Reading mutations in a minibinder against a lamin tail domain-containing protein

The target is a lamin tail domain-containing protein from Halobacteriales.

Target sequence: MTNDQERVHPTTLVLDEIHENPADRDAHHLNEEFVAFENDGPLPLAIGGWTVADESGAEYRFPKGTSLEAGERLVLRSGSGTDTDSTLYWSASEPVWANPGDTVVVRDAEGRVRIRESYNE

Starting binder: MDEELAEALESLDPKDIPAFREFAEAFAERIRRLREARDSSISEEEIRRYIRVYSIFFRIFRRHYGEEGDSDEAYRFFDRLADDIQDLLRRLR

All structures and outcomes here are computed by comparing modelled interfaces, and none is measured.

Q: Predict the consequence of the binder mutations Tyr54Phe and Gln86Arg for target engagement.

A: Probably much weaker engagement. Phe54, in helix 3, still lies against target Leu43 and Pro44. In helix 4, Gln86 rested on target Thr12 and Leu43, which Arg86 only grazes. A long, charged side chain may fit poorly there, though the lost tyrosine hydroxyl could also matter.

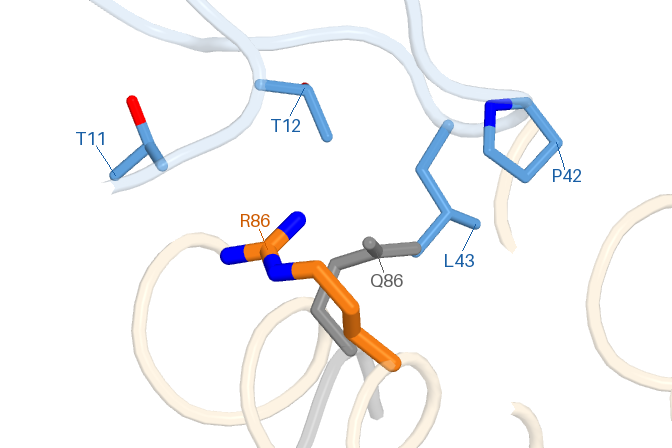
Gln86Arg near target Thr12 and Leu43, with the old side chain gray, the new one orange and target residues blue. Dashes in these pictures mark polar contacts in a single prediction; some don't hold up in repeat predictions, and the text doesn't count them.

Q: Ile51Glu, Ala74Leu and Phe78Leu: good idea or bad idea for binding?

A: Bad idea; predicted binding drops. Helix 4 positions 74 and 78 make no lasting target contact, before or after. Glu51, in helix 3, meets target Pro42 and Leu43 as isoleucine did, but a carboxylate is probably a poor partner for these nonpolar residues.

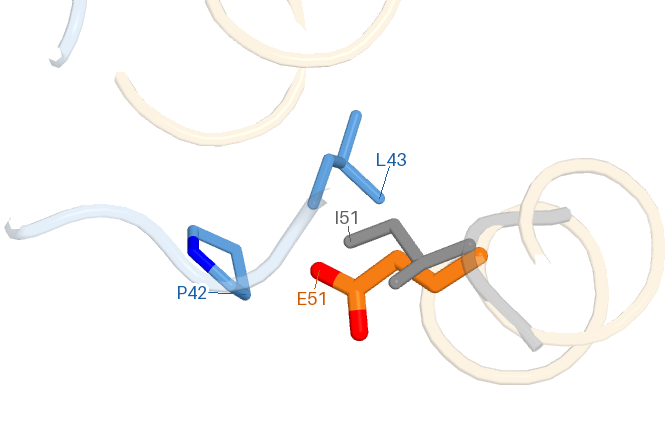
Ile51Glu beside target Pro42 and Leu43.

Q: Will Gly69Tyr and Asp79Ile let the binder engage the target more strongly?

A: No, about as strongly in the model. Ile79, in helix 4, keeps the contact with target Trp50 and removes a negative charge near target Asp108. Meanwhile, binder loop positions 68 and 69 lose their backbone hydrogen bonds to target Lys64. Gain and loss may cancel.

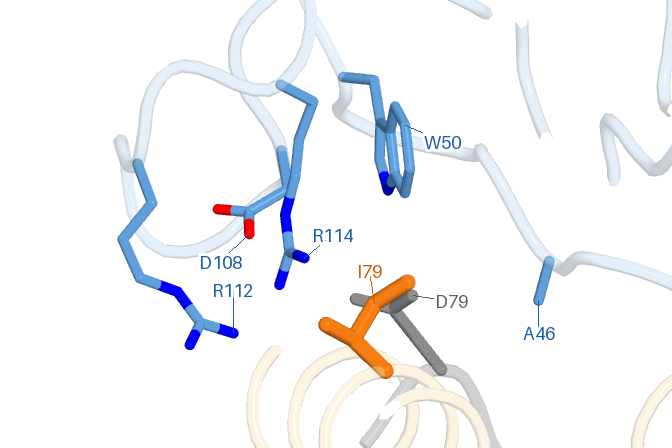
Asp79Ile near target Trp50 and Asp108.

Q: Could you tell me whether Asp79Thr and Ala82His are likely to hurt the interaction?

A: No, they are predicted to help, and this variant becomes the incumbent. Thr79 drops the like charge near target Asp108, though it only brushes target Trp50. Also in helix 4, Ala82 hardly reached target Leu43, whereas the larger His82 settles against target Thr12, Leu43 and Leu45. Binder Tyr54 gains a hydrogen bond to the target's Pro44 backbone. Less repulsion and fuller packing could both contribute.

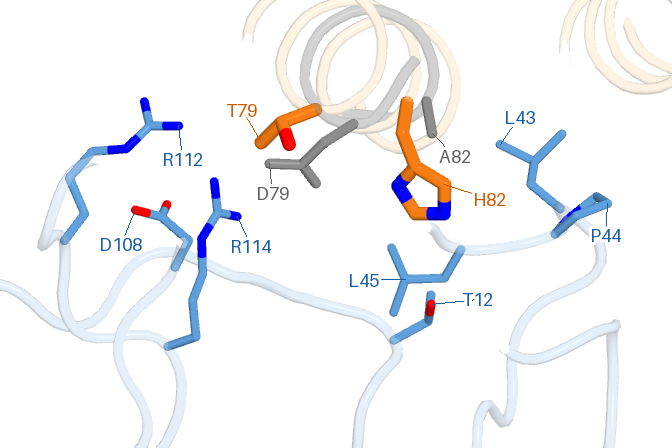
Asp79Thr and Ala82His with target Thr12, Leu43, Leu45 and Asp108.

Q: Predict the consequence of Ile51Glu, Phe58His and His82Asn.

A: Probably much weaker engagement. Glu51 loses target Pro42. In helix 3, Phe58 covered target Pro44, Leu45, Ala46 and Ser67, but His58 reaches only Pro44. Asn82 gives up target Thr12 and Leu45 while hydrogen bonding to the Pro44 backbone. Together, these more polar side chains seem to leave a nonpolar loop poorly covered.

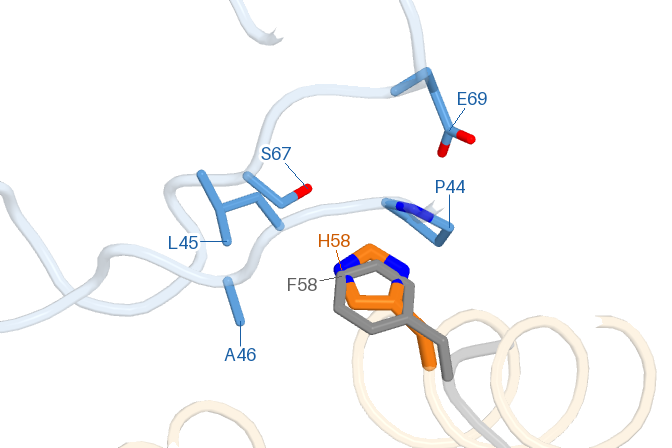
Phe58His with target Pro44, Leu45, Ala46 and Ser67.

Q: Ser55Thr and Tyr65Leu: good idea or bad idea?

A: Neither, really. Predicted binding holds steady. Within helix 3, Thr55, with its extra methyl group, sits more firmly on target Pro44, while Leu65 loses the tyrosine's contact with target Gly65. These changes may be minor or may offset each other.

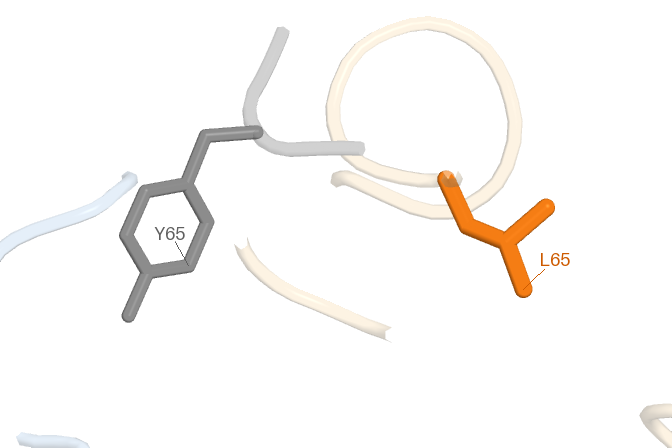
Tyr65Leu, with the old binder overlaid on the new pose and no target residue close enough to draw.

Q: Will Phe58Pro and Arg80Ala strengthen engagement?

A: No, predicted engagement is far weaker, and the complex cannot be modelled reliably. The mutations remove the ring covering target Pro44 through Ala46 and the salt bridge from helix 4 to target Glu110. Proline may also distort helix 3, since it cannot donate a backbone hydrogen bond.

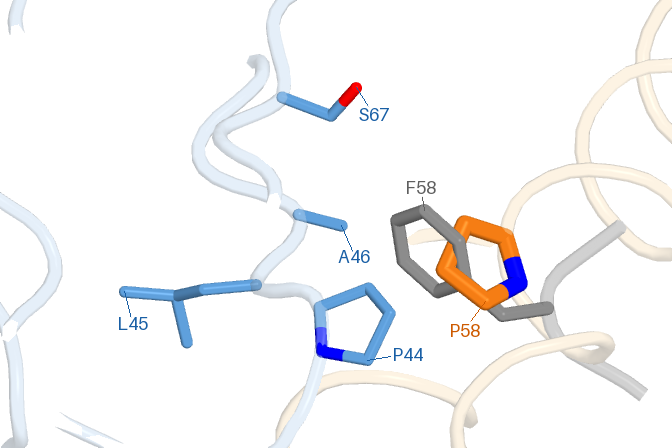
Phe58Pro overlaid on the incumbent's pose, near target Pro44, Leu45 and Ala46.

Q: Would you say Phe58Arg, Asp70Asn and Leu89Gln are likely to hurt?

A: Yes, they likely hurt a great deal, and no dependable binding arrangement emerges. In the incumbent, loop residue Asp70 touches target Lys64, and Leu89 in helix 4 touches target Pro42. Plausibly, arginine and glutamine make poor substitutes on nonpolar surfaces, while Asn70 loses an attraction to the lysine.

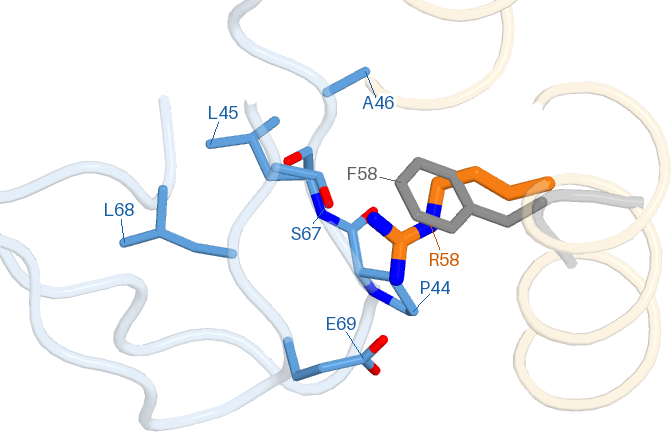
Phe58Arg overlaid on the incumbent's pose, near target Pro44, Leu45 and Ala46.

Q: Predict the consequence of His82Leu and Gln86Val.

A: Probably much weaker engagement. Both original residues touched target Thr12 and Leu43. Leu82 loses Thr12, and the short, branched Val86 loses Leu43. Added hydrophobicity apparently cannot make up for a poorer fit.

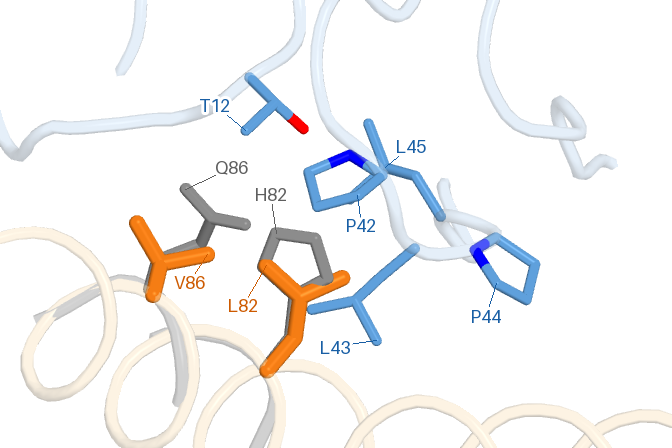
His82Leu and Gln86Val with target Thr12, Leu43 and Leu45.

Q: Tyr54His, Asp72Asn and Arg90Met: good idea or bad idea?

A: Bad idea; predicted binding drops sharply. His54 still touches target Leu43 and Pro44 but lacks the tyrosine's hydrogen bond to the Pro44 backbone. In helix 4, neutral Asn72 forfeits the salt bridge to target Lys64, and Met90 loses only a glancing contact with target Pro10. The broken polar links are the likelier causes.

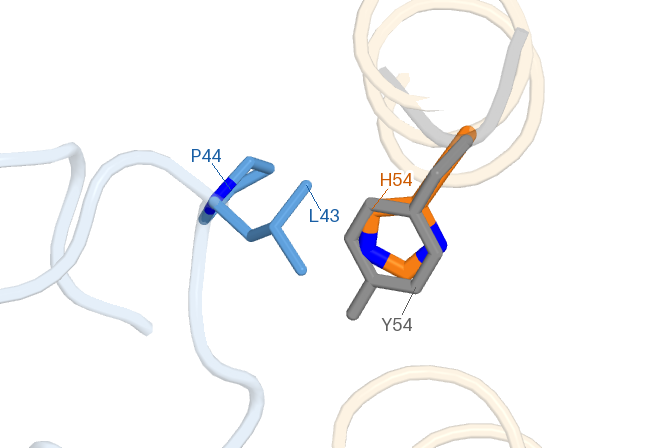
Tyr54His beside target Leu43 and Pro44.

Q: Will Gly66Ala and Gly69Pro strengthen engagement?

A: Yes, in the model, and this variant is the new incumbent. Neither loop glycine held a steady target contact in the previous incumbent. Now Ala66 forms a backbone-to-backbone hydrogen bond with target Gly65, while the backbones of binder Glu68 and Pro69, along with binder Ser71, hydrogen bond to target Lys64. Replacing flexible glycines may hold the loop in a shape that suits this lysine.

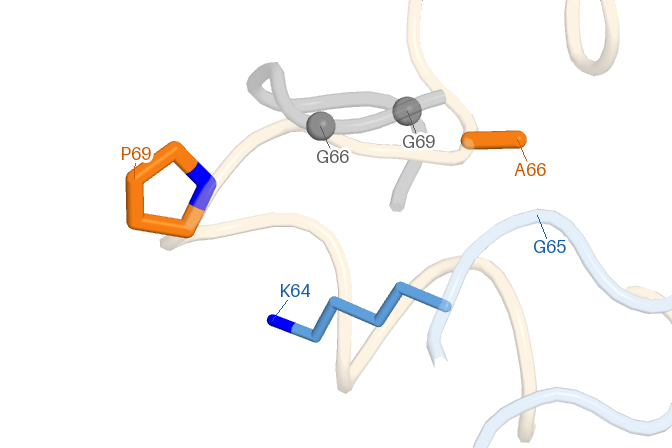
Gly66Ala and Gly69Pro near target Lys64 and Gly65, with the old binder overlaid on the new pose.

Q: Could you let me know whether Phe61Val, Asp72Pro and Asp83Asn are likely to hurt?

A: Yes, they likely hurt badly, leaving no trustworthy model of the complex. Phe61, in helix 3, only skimmed target Ala46. Asp72 and Asp83, however, tied helix 4 to target Lys64 and Arg114 through salt bridges, which neutral replacements cannot form. That loss may explain the result.

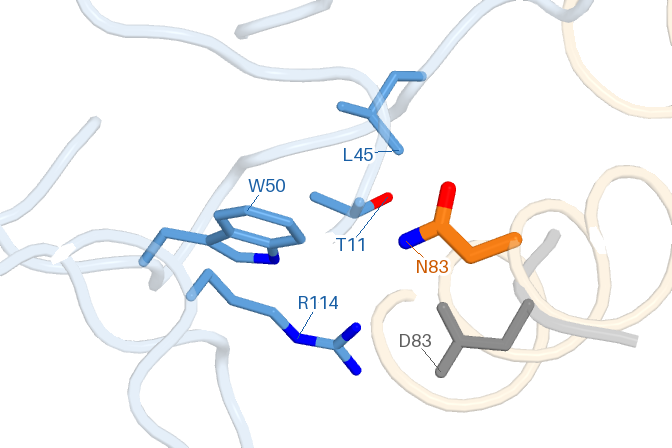
Asp83Asn overlaid on the incumbent's pose, near target Trp50 and Arg114.

Q: Predict the consequence of Arg35Ala, Phe58His and Arg62Ile.

A: Probably stronger engagement, so this variant takes over as incumbent. Position 35, in helix 2, has no steady target contact either way. His58 now covers target Pro44, Leu45 and Ala46. In helix 3, Ile62 trades a salt bridge with target Glu69 for packing on target Ser67, which position 58 vacates, and binder Phe61 settles onto target Ala46. Histidine at 58 also appeared in a much poorer variant, so its value may depend on the accompanying residues.

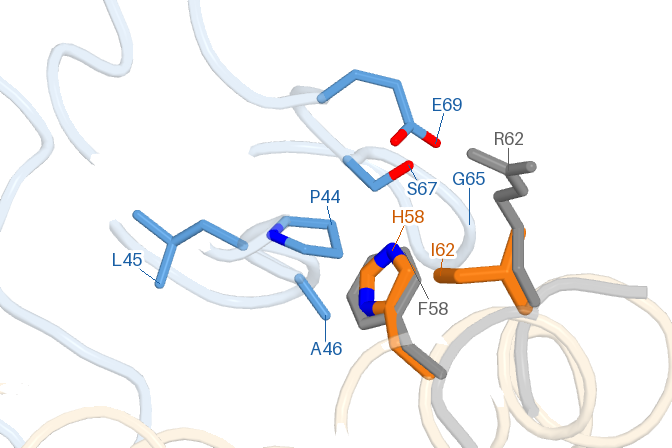
Phe58His and Arg62Ile with target Pro44, Leu45, Ala46, Ser67 and Glu69.

Q: His82Asn and Leu89Ala: good idea or bad idea?

A: Neither; predicted binding stays about level. Asn82 loses target Leu45 and the histidine's packing and hydrogen bond with target Thr12, but keeps Leu43 and bonds to the Pro44 backbone. Ala89 no longer reaches target Pro42. The new hydrogen bond may compensate, and neither original side chain seems essential.

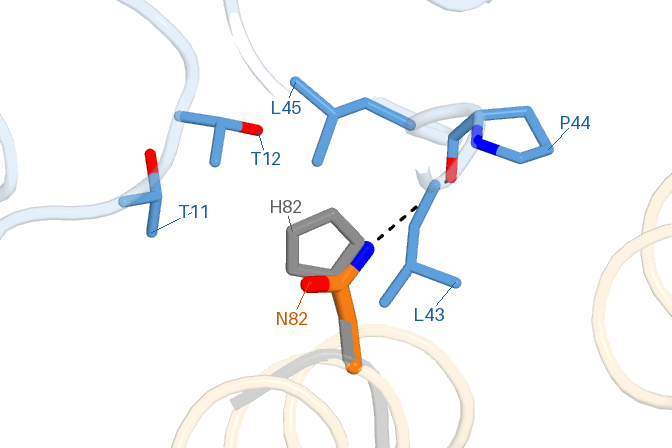
His82Asn with target Thr12, Leu43, Pro44 and Leu45.

Q: Will Asp72Tyr and Asp83Tyr strengthen engagement?

A: No, predicted engagement is far weaker. Tyr72 finds no lasting partner. Tyr83 lies against target Pro10, Thr11 and Arg114 and hydrogen bonds to Thr11, but this apparently cannot repay the lost salt bridges to target Lys64 and Arg114.

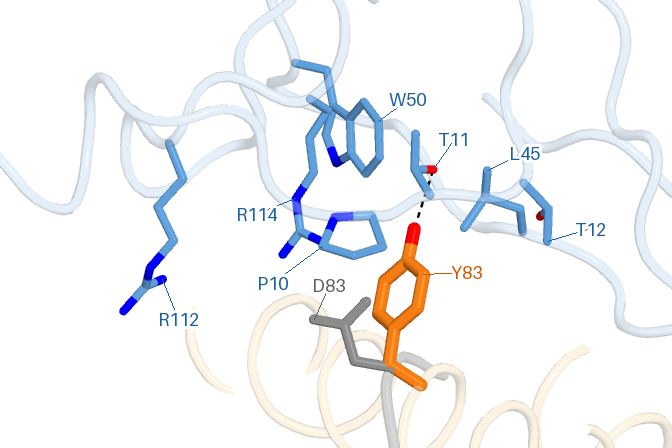
Asp83Tyr with target Pro10, Thr11 and Arg114.

Q: Would you expect Glu67Gln and Arg76Lys to hurt?

A: No, the interaction probably stays the same. Loop position 67 only grazes target Lys64 and Gly65 either way. Lys76, in helix 4, preserves both the positive charge and the contacts with target Ala109 and Glu110.

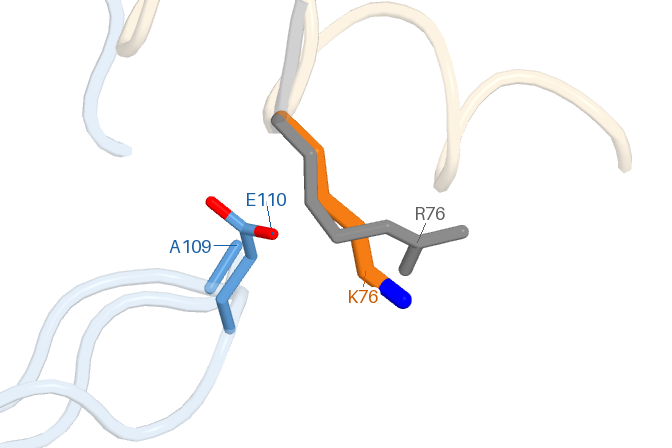
Arg76Lys beside target Ala109 and Glu110.

Q: Predict the consequence of Ala66Leu, Ser71Pro and Gln86Glu.

A: Probably much weaker engagement. Leu66 loses alanine's light touch on the target. Pro71, in helix 4, lacks serine's hydrogen bond to target Lys64, and the loop's backbone bonds to that lysine vanish too. Charged Glu86 loses target Leu43. Either site could account for the decline.

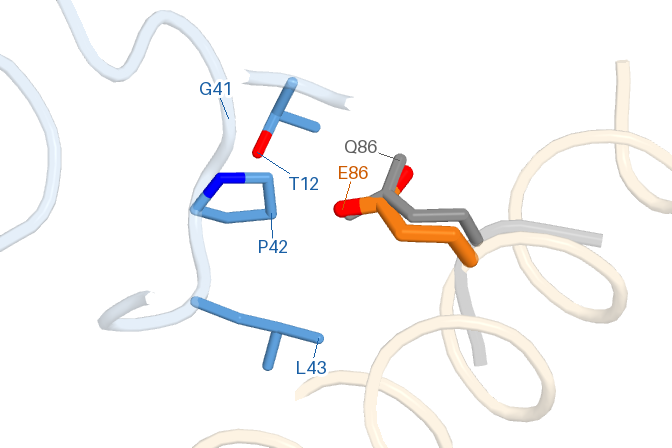
Gln86Glu near target Thr12 and Leu43.

The best design overall carries Arg35Ala, Phe58His, Arg62Ile, Gly66Ala, Gly69Pro, Asp79Thr and Ala82His. It is predicted to bind far better than the starting binder, with a confidently modelled interface.

Final binder: MDEELAEALESLDPKDIPAFREFAEAFAERIRRLAEARDSSISEEEIRRYIRVYSIFHRIFIRHYAEEPDSDEAYRFFTRLHDDIQDLLRRLR

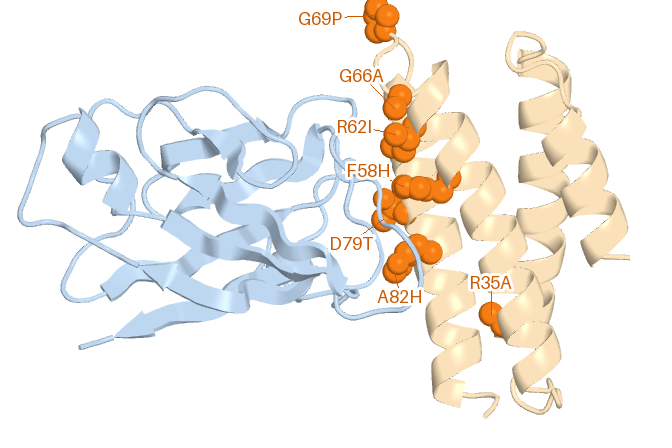
The final complex, with the target pale blue, the binder pale orange and side chains that differ from the start as orange spheres.

Because mutations came in groups, lessons about single positions remain inferences. The predictions favor covering the target loop from Pro42 to Ala46 with uncharged binder side chains: nonpolar Ile51 and Ile85, Tyr54 with its hydrogen bond, a ring at 58, histidine or asparagine at 82, and Gln86. Alongside them, Ile62 rests on target Ser67.

Around that patch, the predictions favor a less flexible binder loop, with Ala66 and Pro69, that joins Ser71 and Tyr75 in surrounding target Lys64. They also favor matched charges: binder Asp72 with target Lys64, Asp83 with Arg114, and Arg80 with Glu110, plus a neutral residue at 79 near target Asp108. They disfavor charge at 51, proline or arginine at 58, replacing Gln86, and giving up the aspartate salt bridges, even for extra packing.